User: How does a minibinder hold on to a β-sheet face that mixes greasy side chains with charged and polar ones? My target is the bacterial UPF0237 protein A2W80_04365.

Target sequence: MNNNKEQVVITVLGANKPGILAGITRTIADSNVNVEDVSQKIMQDLFALMMMTDFSSANCSFEDFQSRMQAMGDQLQVKVFIQHEDVFRYQHRL

Starting binder: SAEEMIEQMYAQYEKFMEINGLDEDDDDARFMKRMIKNFENYHEQGASPEALQEMKDFIMEMLKKQ

This is the structural model for those sequences.
């Protein structure tokens, strides 16, 4: 079984409106994904969010998580970009 | 190409800095540079050309705000 940390980077971009962060973080929590870092900016009418998350304890596959996040992004009318970090990449940086 | 998109974003980043009178310690400047670096990582991990174009378009739009 995989005991290594499994990082997933989430980027959310779109027109600023109430409820974006709430919807995104609810979906993350329902998937049992841990948020490790959050960086958010609002530039005039634009919303941008970057999150580092730990997928190690997720209750779903990465593919299912992607689908859940894309569905939430569609509901919020924002774009969601999800990147799965390769754990072996970190190990090669000794 | 993704390399051309990256070059365009960094060129626009420099203009964003100049127009807004920012240095590299500015919070907005640092945030935007991190956005470009996340684009680079997304490309390295095999993101589709369509996804890269969408992300680039948004980053460029943010970099053109005053």
């Amino acid at each position: 079984m995989n005991n290594n940390k499994e990082q997933v980077v989430i980027t959310v971009l779109g027109a600023n409106k109430p409820g974006i962060l709430a919807g995104i973080t609810r979906t993350i929590a329902d998937s049992n994904v841990n948020v490790e870092d959050v960086s958010q900016k609002i530039m005039q009418d634009l919303f941008a969010l970057m999150m580092m998350t730990d997928f190690s304890s997720a209750n779903c596959s990465f593919e299912d998580f992607q689908s859940r996040m894309q569905a939430m992004g569609d509901q919020l009318q924002v774009k969601v970009f999800i990147q799965h970090e390769d754990v072996f990449r970190y190990q090669h940086r000794l | 190409s993704a390399e051309e998109m990256i070059e365009q974003m960094y060129a626009q980043y420099e203009k964003f800095m100049e127009i807004n009178g920012l240095d590299e310690d500015d919070d907005d400047a640092r945030f935007m540079k991190r956005m470009i670096k996340n684009f680079e990582n997304y490309h390295e991990q095999g993101a589709s050309p369509e996804a890269l174009q969408e992300m680039k378009d948004f980053i460029m739009e943010m970099l053109k705000k005053q």

Model: It has to cover nonpolar surface without stranding polar groups away from water. Here the binder's second and third helices lie across target Leu13, Met43, Leu46, Ala48, Met50 and Phe81, with salt bridges to target Asp37, Lys41 and Lys79. All the structures and binding outcomes here are computed predictions, not measurements. Each trial compares a mutated binder with the parent, the best design up to that point.

User: Would Y42E be expected to hurt how this binder sticks to the target?

Model: Yes, it's predicted to hurt badly. Binder Tyr42, on the second helix, rests against target Phe81 and Gln83. Glutamate keeps only Gln83, and binder Gln45 also loses its hydrogen bond to target Glu85. A carboxylate is probably a poor substitute for a ring beside that nonpolar phenylalanine.

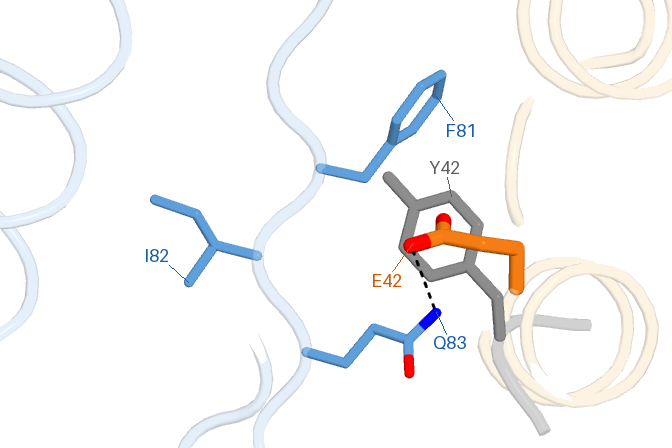
Y42E beside target Phe81 and Gln83, with the old side chain gray, the new one orange and target residues blue. Only one of the repeated predictions is pictured each time, with dashes for its possible hydrogen bonds; only those that persist from model to model count as bonds in the text.

User: Any predicted binding benefit from F31Y+M35F+F58L+K65R?

Model: None, it's a predicted liability. Binder Tyr31 hydrogen-bonds to the backbone of target Ser39 and Ala48, but gives up phenylalanine's packing against Gln40, Ala48 and Met50. Binder Leu58 shifts from target Gly14, Leu46 and Phe47 toward Lys79 and Phe81. Binder Phe35 and Arg65 add contact with target Thr11 and Met43, respectively. Lost aromatic packing may outweigh the gains, though no mutation is isolated.

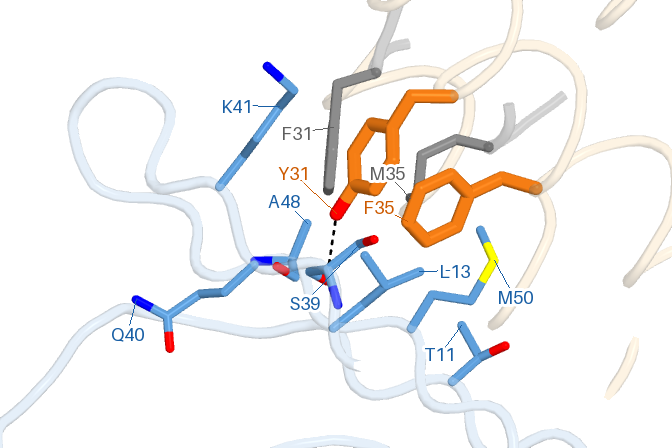
F31Y+M35F near target Thr11, Ser39, Ala48 and Met50.

User: Is D28V+F31D+E54D+K65Q modelled as a stronger binder than the parent?

Model: No, it's predicted to be far weaker, with no reliable bound structure. In the parent, binder Asp28, Glu54 and Lys65 pair with target Lys41, Lys79 and Asp45, while binder Phe31 covers target Ala48 and Met50. Replacing that ring with a charge is a plausible cause, but the new contacts are unknown.

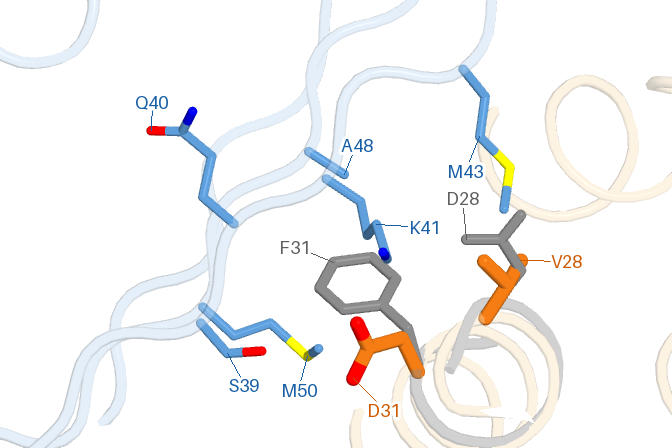
F31D+D28V laid onto the parent's pose, near target Lys41, Met43, Ala48 and Met50.

User: I'm deciding whether to order D27R+Y42D+E61Y+Q66Y. Is it predicted to bind better or worse?

Model: Worse; predicted binding drops sharply, and the variant's placement is uncertain. In the parent, Asp27 grazes target Lys41, Glu61 leans on target Leu46, and the Gln66 backbone bonds to target Gln44. Acid in place of binder Tyr42 echoes Y42E, although the other mutations may contribute.

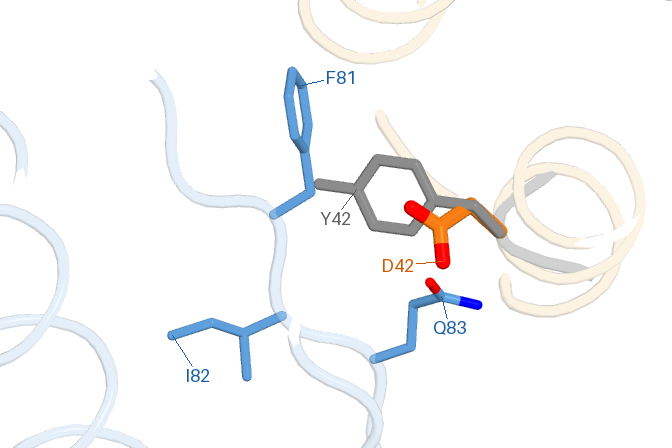
Y42D superimposed on the parent's pose, beside target Phe81 and Gln83.

User: Is F16Y+A51G+E61L+K65I likely to hurt binding?

Model: Yes, it's predicted to hurt. Binder Leu61 keeps contact with target Leu46, while Ile65 trades the salt bridge to target Asp45 for packing against Met43. Binder Asp28 and Met32 lose that methionine. Binder Tyr16 and Gly51 have little contact with the target, though glycine could loosen the third helix. The contacts single out no cause.

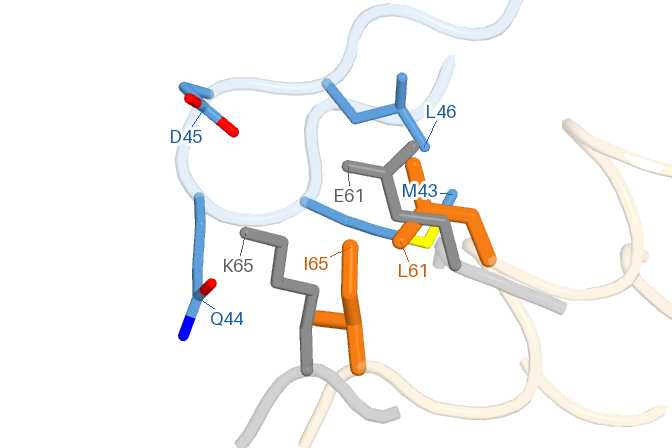
K65I+E61L beside target Met43, Gln44, Asp45 and Leu46.

User: Any expected gain from D27L+N38F+Y42M+F58K?

Model: None. It's a large predicted liability, and no dependable pose emerges. The parent's Phe58, on the third helix, sits against target Leu13, Gly14, Leu46 and Phe47, where burying lysine would probably be costly. Binder Asn38 and Tyr42 also touch the target in the parent, so the blame may be shared.

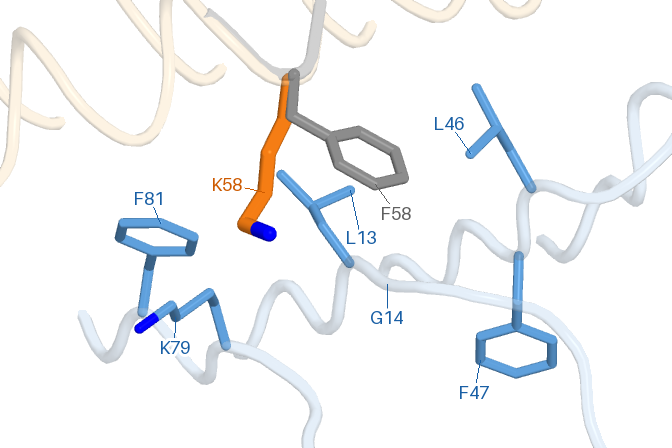
F58K laid onto the parent's pose, near target Leu13, Gly14, Leu46 and Phe47.

User: Does D27E+N38T+N41T+E54D compute as stronger than the parent?

Model: No, it's predicted to be weaker. Binder Glu27 gains a salt bridge to target Lys41, but Thr38 scarcely reaches target Met50, which asparagine rests against. Binder Asp54 keeps target Lys79 and loses Phe81, while binder Thr41 stays marginal. Shorter side chains may cover the sheet less well, though their separate effects are unresolved.

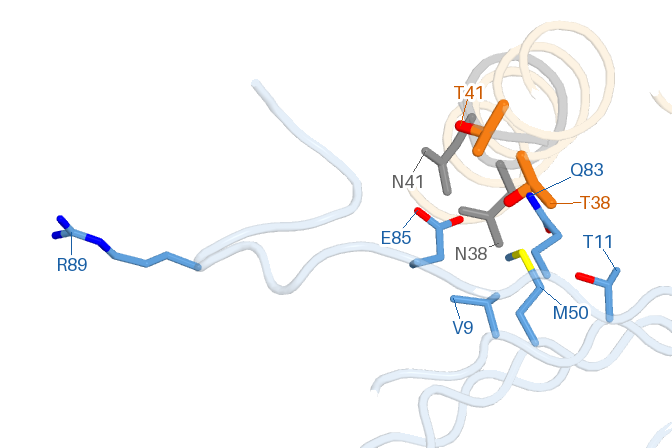
N38T+N41T near target Thr11, Met50, Gln83 and Glu85.

User: If I order M35L, should I expect better or worse binding?

Model: Better; predicted binding improves, and this becomes the parent. On the second helix, binder Met35 touches target Leu13, Ala48 and Met50, and leucine keeps Leu13 and Met50. Hydrogen bonds involving backbone appear from binder Asn38 to target Gln83 and from binder Gln45 to target His84, while some packing elsewhere is lost. Leucine is similarly greasy but less flexible, so it may seat the helix more favorably.

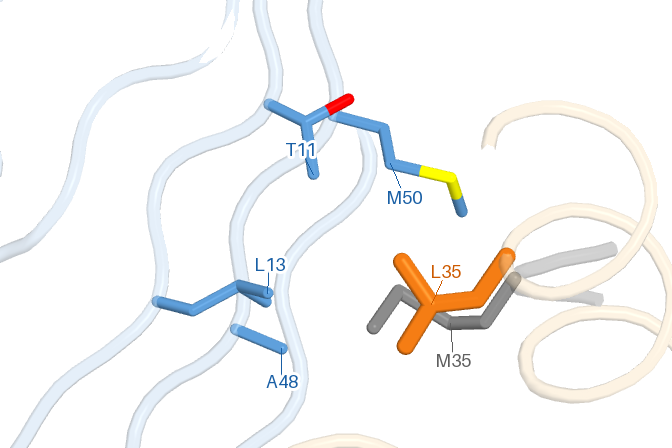
M35L among target Thr11, Leu13, Ala48 and Met50.

User: Would D27E+R34A+E54R+F58M hurt this new parent's predicted grip?

Model: Yes, it's predicted to hurt a great deal. Binder Ala34 and Arg54 lose the salt bridges to target Asp37 and Lys79, although binder Glu27 gains one to target Lys41. Binder Met58 keeps target Leu13 and Gly14 but lets go of Leu46 and Phe47. The missing ring and a positive charge near target Lys79 are both suspects.

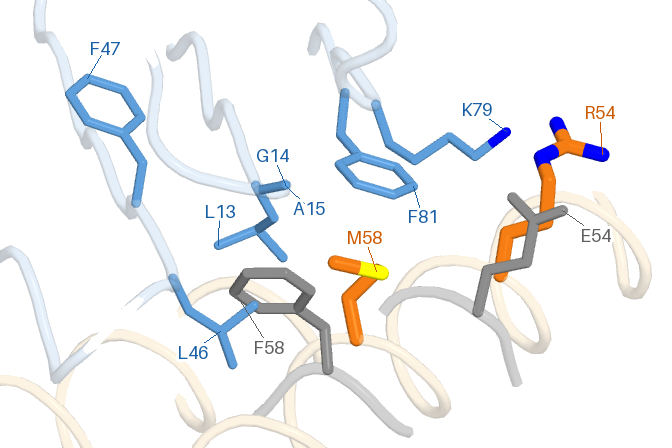
F58M+E54R near target Leu13, Leu46, Phe47 and Lys79.

User: Any modelled benefit from E54Q?

Model: No benefit and no harm are predicted. Binder Glu54, on the third helix, pairs with target Lys79, which neutral glutamine only brushes. That salt bridge seems dispensable, perhaps because water competes for both charges.

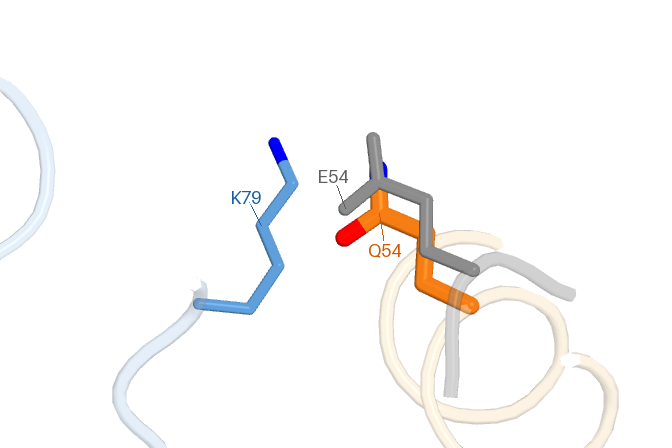
E54Q beside target Lys79.

User: Is R34K predicted to be stronger than the parent?

Model: No, it computes as equivalent. Binder Arg34, on the second helix, pairs with target Asp37 and lies against Met50. Lysine keeps the Met50 contact and hydrogen-bonds to target Ser39 instead, apparently an even exchange.

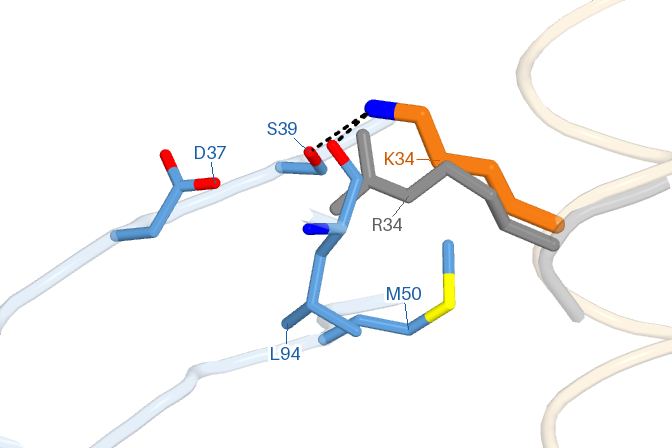
R34K near target Asp37, Ser39 and Met50.

User: I'm considering ordering K65A. Is the prediction better or worse?

Model: Neither, predicted binding is about the same. Lys65, in the binder's tail, bonds to target Gln44, pairs with Asp45 and touches Leu46. Alanine retains only packing against Gln44, while the backbone of binder Gln66 picks up a hydrogen bond there. The lysine's polar contacts seem to add little.

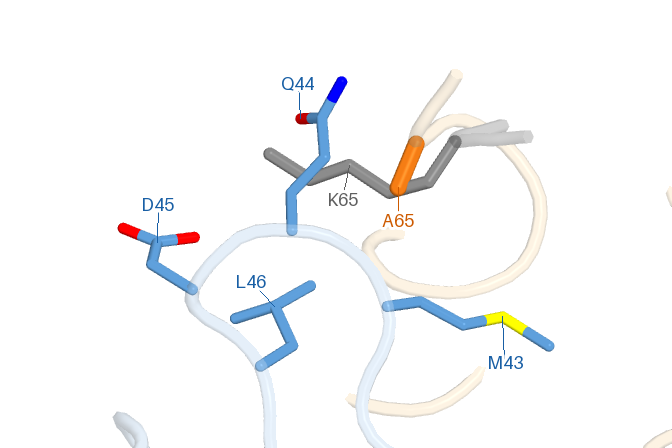
K65A beside target Gln44, Asp45 and Leu46.

User: Should I expect R34F to hurt binding?

Model: Yes, it's predicted to hurt. Phenylalanine stays against target Met50 but cannot pair with Asp37, and binder Asn38 loses its backbone hydrogen bond to target Gln83. Lysine loses the same salt bridge harmlessly, so a bulky, wholly nonpolar ring beside polar residues may be the trouble.

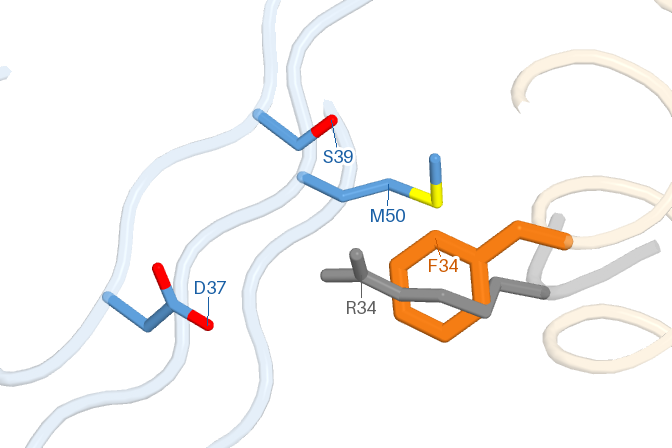
R34F near target Asp37, Ser39 and Met50.

User: Any computed benefit from Y13W+Y42L+E61K+K65I?

Model: Yes, a predicted benefit, and these mutations join M35L in the parent. Binder Leu42 preserves tyrosine's packing against target Phe81 and Gln83, suggesting that a ring is unnecessary there. Binder Lys61 still touches target Leu46. Binder Ile65 gives up polar bonds to target Gln44 and Asp45 and adds nonpolar contact with Met43. Trp13, on the binder's first helix, makes no lasting target contact, like the tyrosine it replaces. No mutation earns the credit alone, and K65I also appears in an earlier losing combination.

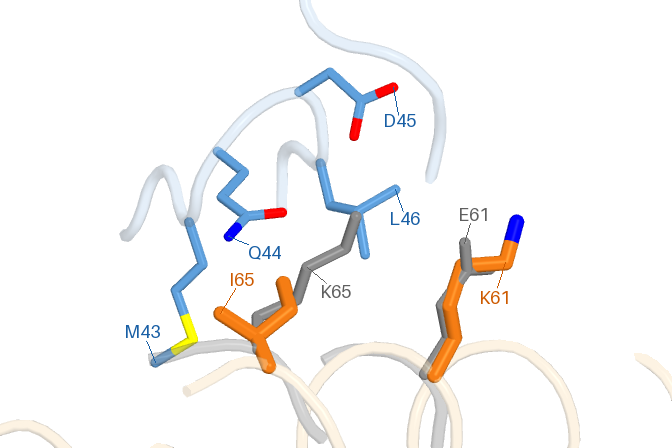
K65I+E61K beside target Met43, Gln44, Asp45 and Leu46.

User: Is R34Q+E44K+K61E+I65K a stronger predicted binder than this parent?

Model: No, it's modelled as equivalent. Binder Gln34 and Lys44 lose the salt bridges to target Asp37 and Arg89. Binder Lys65 regains target Asp45 while leaving Met43, and binder Glu61 keeps target Leu46. Restoring the original residues at 61 and 65 without a net cost hints that the previous gain lies elsewhere, though effects could cancel.

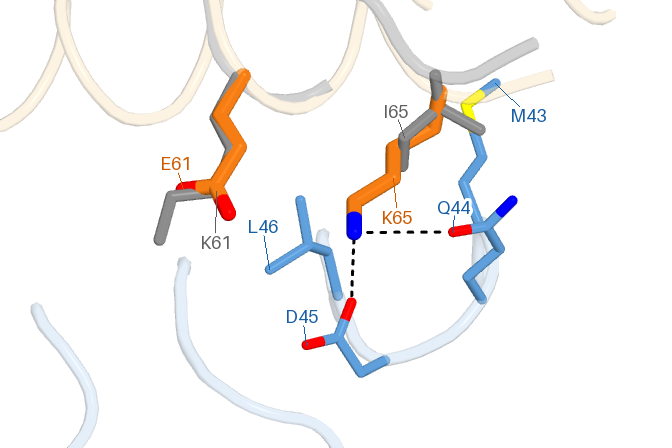
I65K+K61E beside target Met43, Gln44, Asp45 and Leu46.

User: Before I order R34Y+N41S+F58H+I65V, is it expected to bind better or worse?

Model: Neither, it's predicted to be about the same. Binder His58 keeps phenylalanine's contacts with target Leu13, Gly14 and Leu46 and hydrogen-bonds to the Phe47 backbone, so another flat ring may serve. Binder Ser41 gains a hydrogen bond to target Gln83, Val65 loses target Leu46, and Tyr34 keeps target Met50 without the salt bridge. Why tyrosine is tolerated at 34 when phenylalanine isn't remains unclear; its hydroxyl or the other changes could compensate.

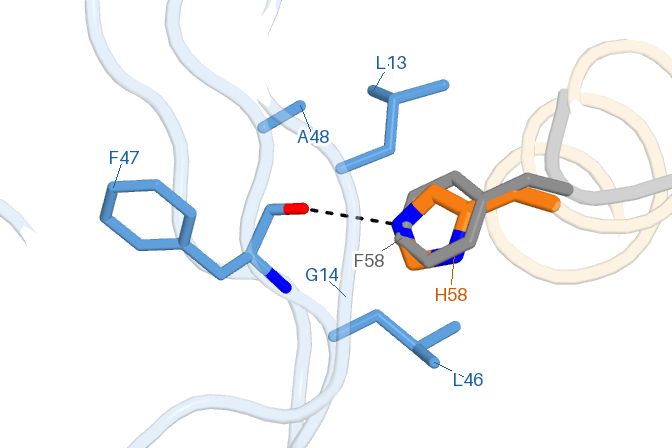
F58H among target Leu13, Gly14, Leu46 and Phe47.

User: Would E54D hurt the modelled binding?

Model: No, the prediction shows no real effect. The shorter aspartate keeps the salt bridge to target Lys79 and loses glutamate's packing against it. As with E54Q, the details of this contact appear to matter little.

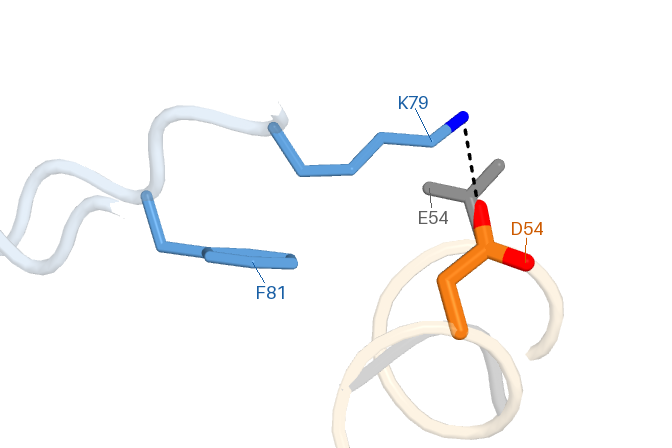
E54D beside target Lys79 and Phe81.

User: Any predicted advantage from D28Q+R34A+N41Q+E44R?

Model: No benefit is predicted, and no harm. Binder positions 28, 34 and 44 lose their salt bridges to target Lys41, Asp37 and Arg89. Binder Ala34 still touches target Met50, and binder Gln41 stays at the fringe. This suggests that these charge pairs contribute little overall.

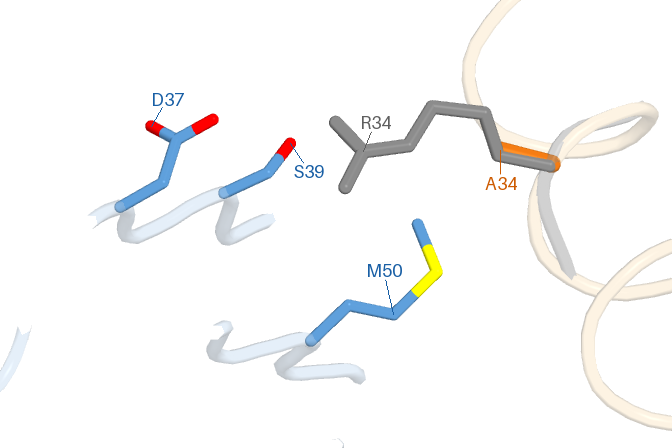
R34A near target Asp37, Ser39 and Met50.

User: Which design comes out best overall?

Model: The one carrying Y13W+M35L+Y42L+E61K+K65I. It is predicted to bind better than the start, and its interface is modelled with confidence.

Final binder: SAEEMIEQMYAQWEKFMEINGLDEDDDDARFMKRLIKNFENLHEQGASPEALQEMKDFIMKMLKIQ

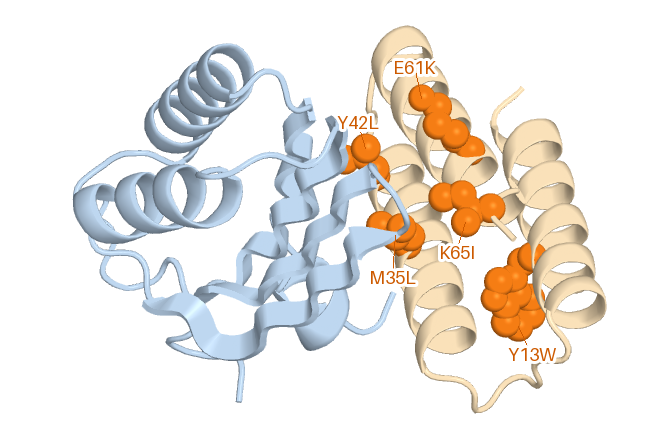
The final complex, with the target pale blue, the binder pale orange and side chains that differ from the start as orange spheres.

User: What does this target want from a binder?

Model: The predictions favor nonpolar coverage of the sheet. Binder Phe31 lies over target Ala48 and Met50, and binder Phe58 over target Leu13, Leu46 and Phe47. Rings look preferable at both, although that evidence comes from combined mutations. Leucine is favored over methionine at 35, and leucine or tyrosine suits 42, against target Phe81. Binder Met32, Met55 and Met62 complete the greasy surface, but no trial varies them.

The surrounding charge pairs look negotiable, with binder positions 28, 34, 44, 54, 61 and 65 each accepting alternatives in some variant. The predictions argue most directly against acid at 42 and phenylalanine at 34. Less certainly, they also disfavor a charge at 31 or 58, or giving up the ring at 58.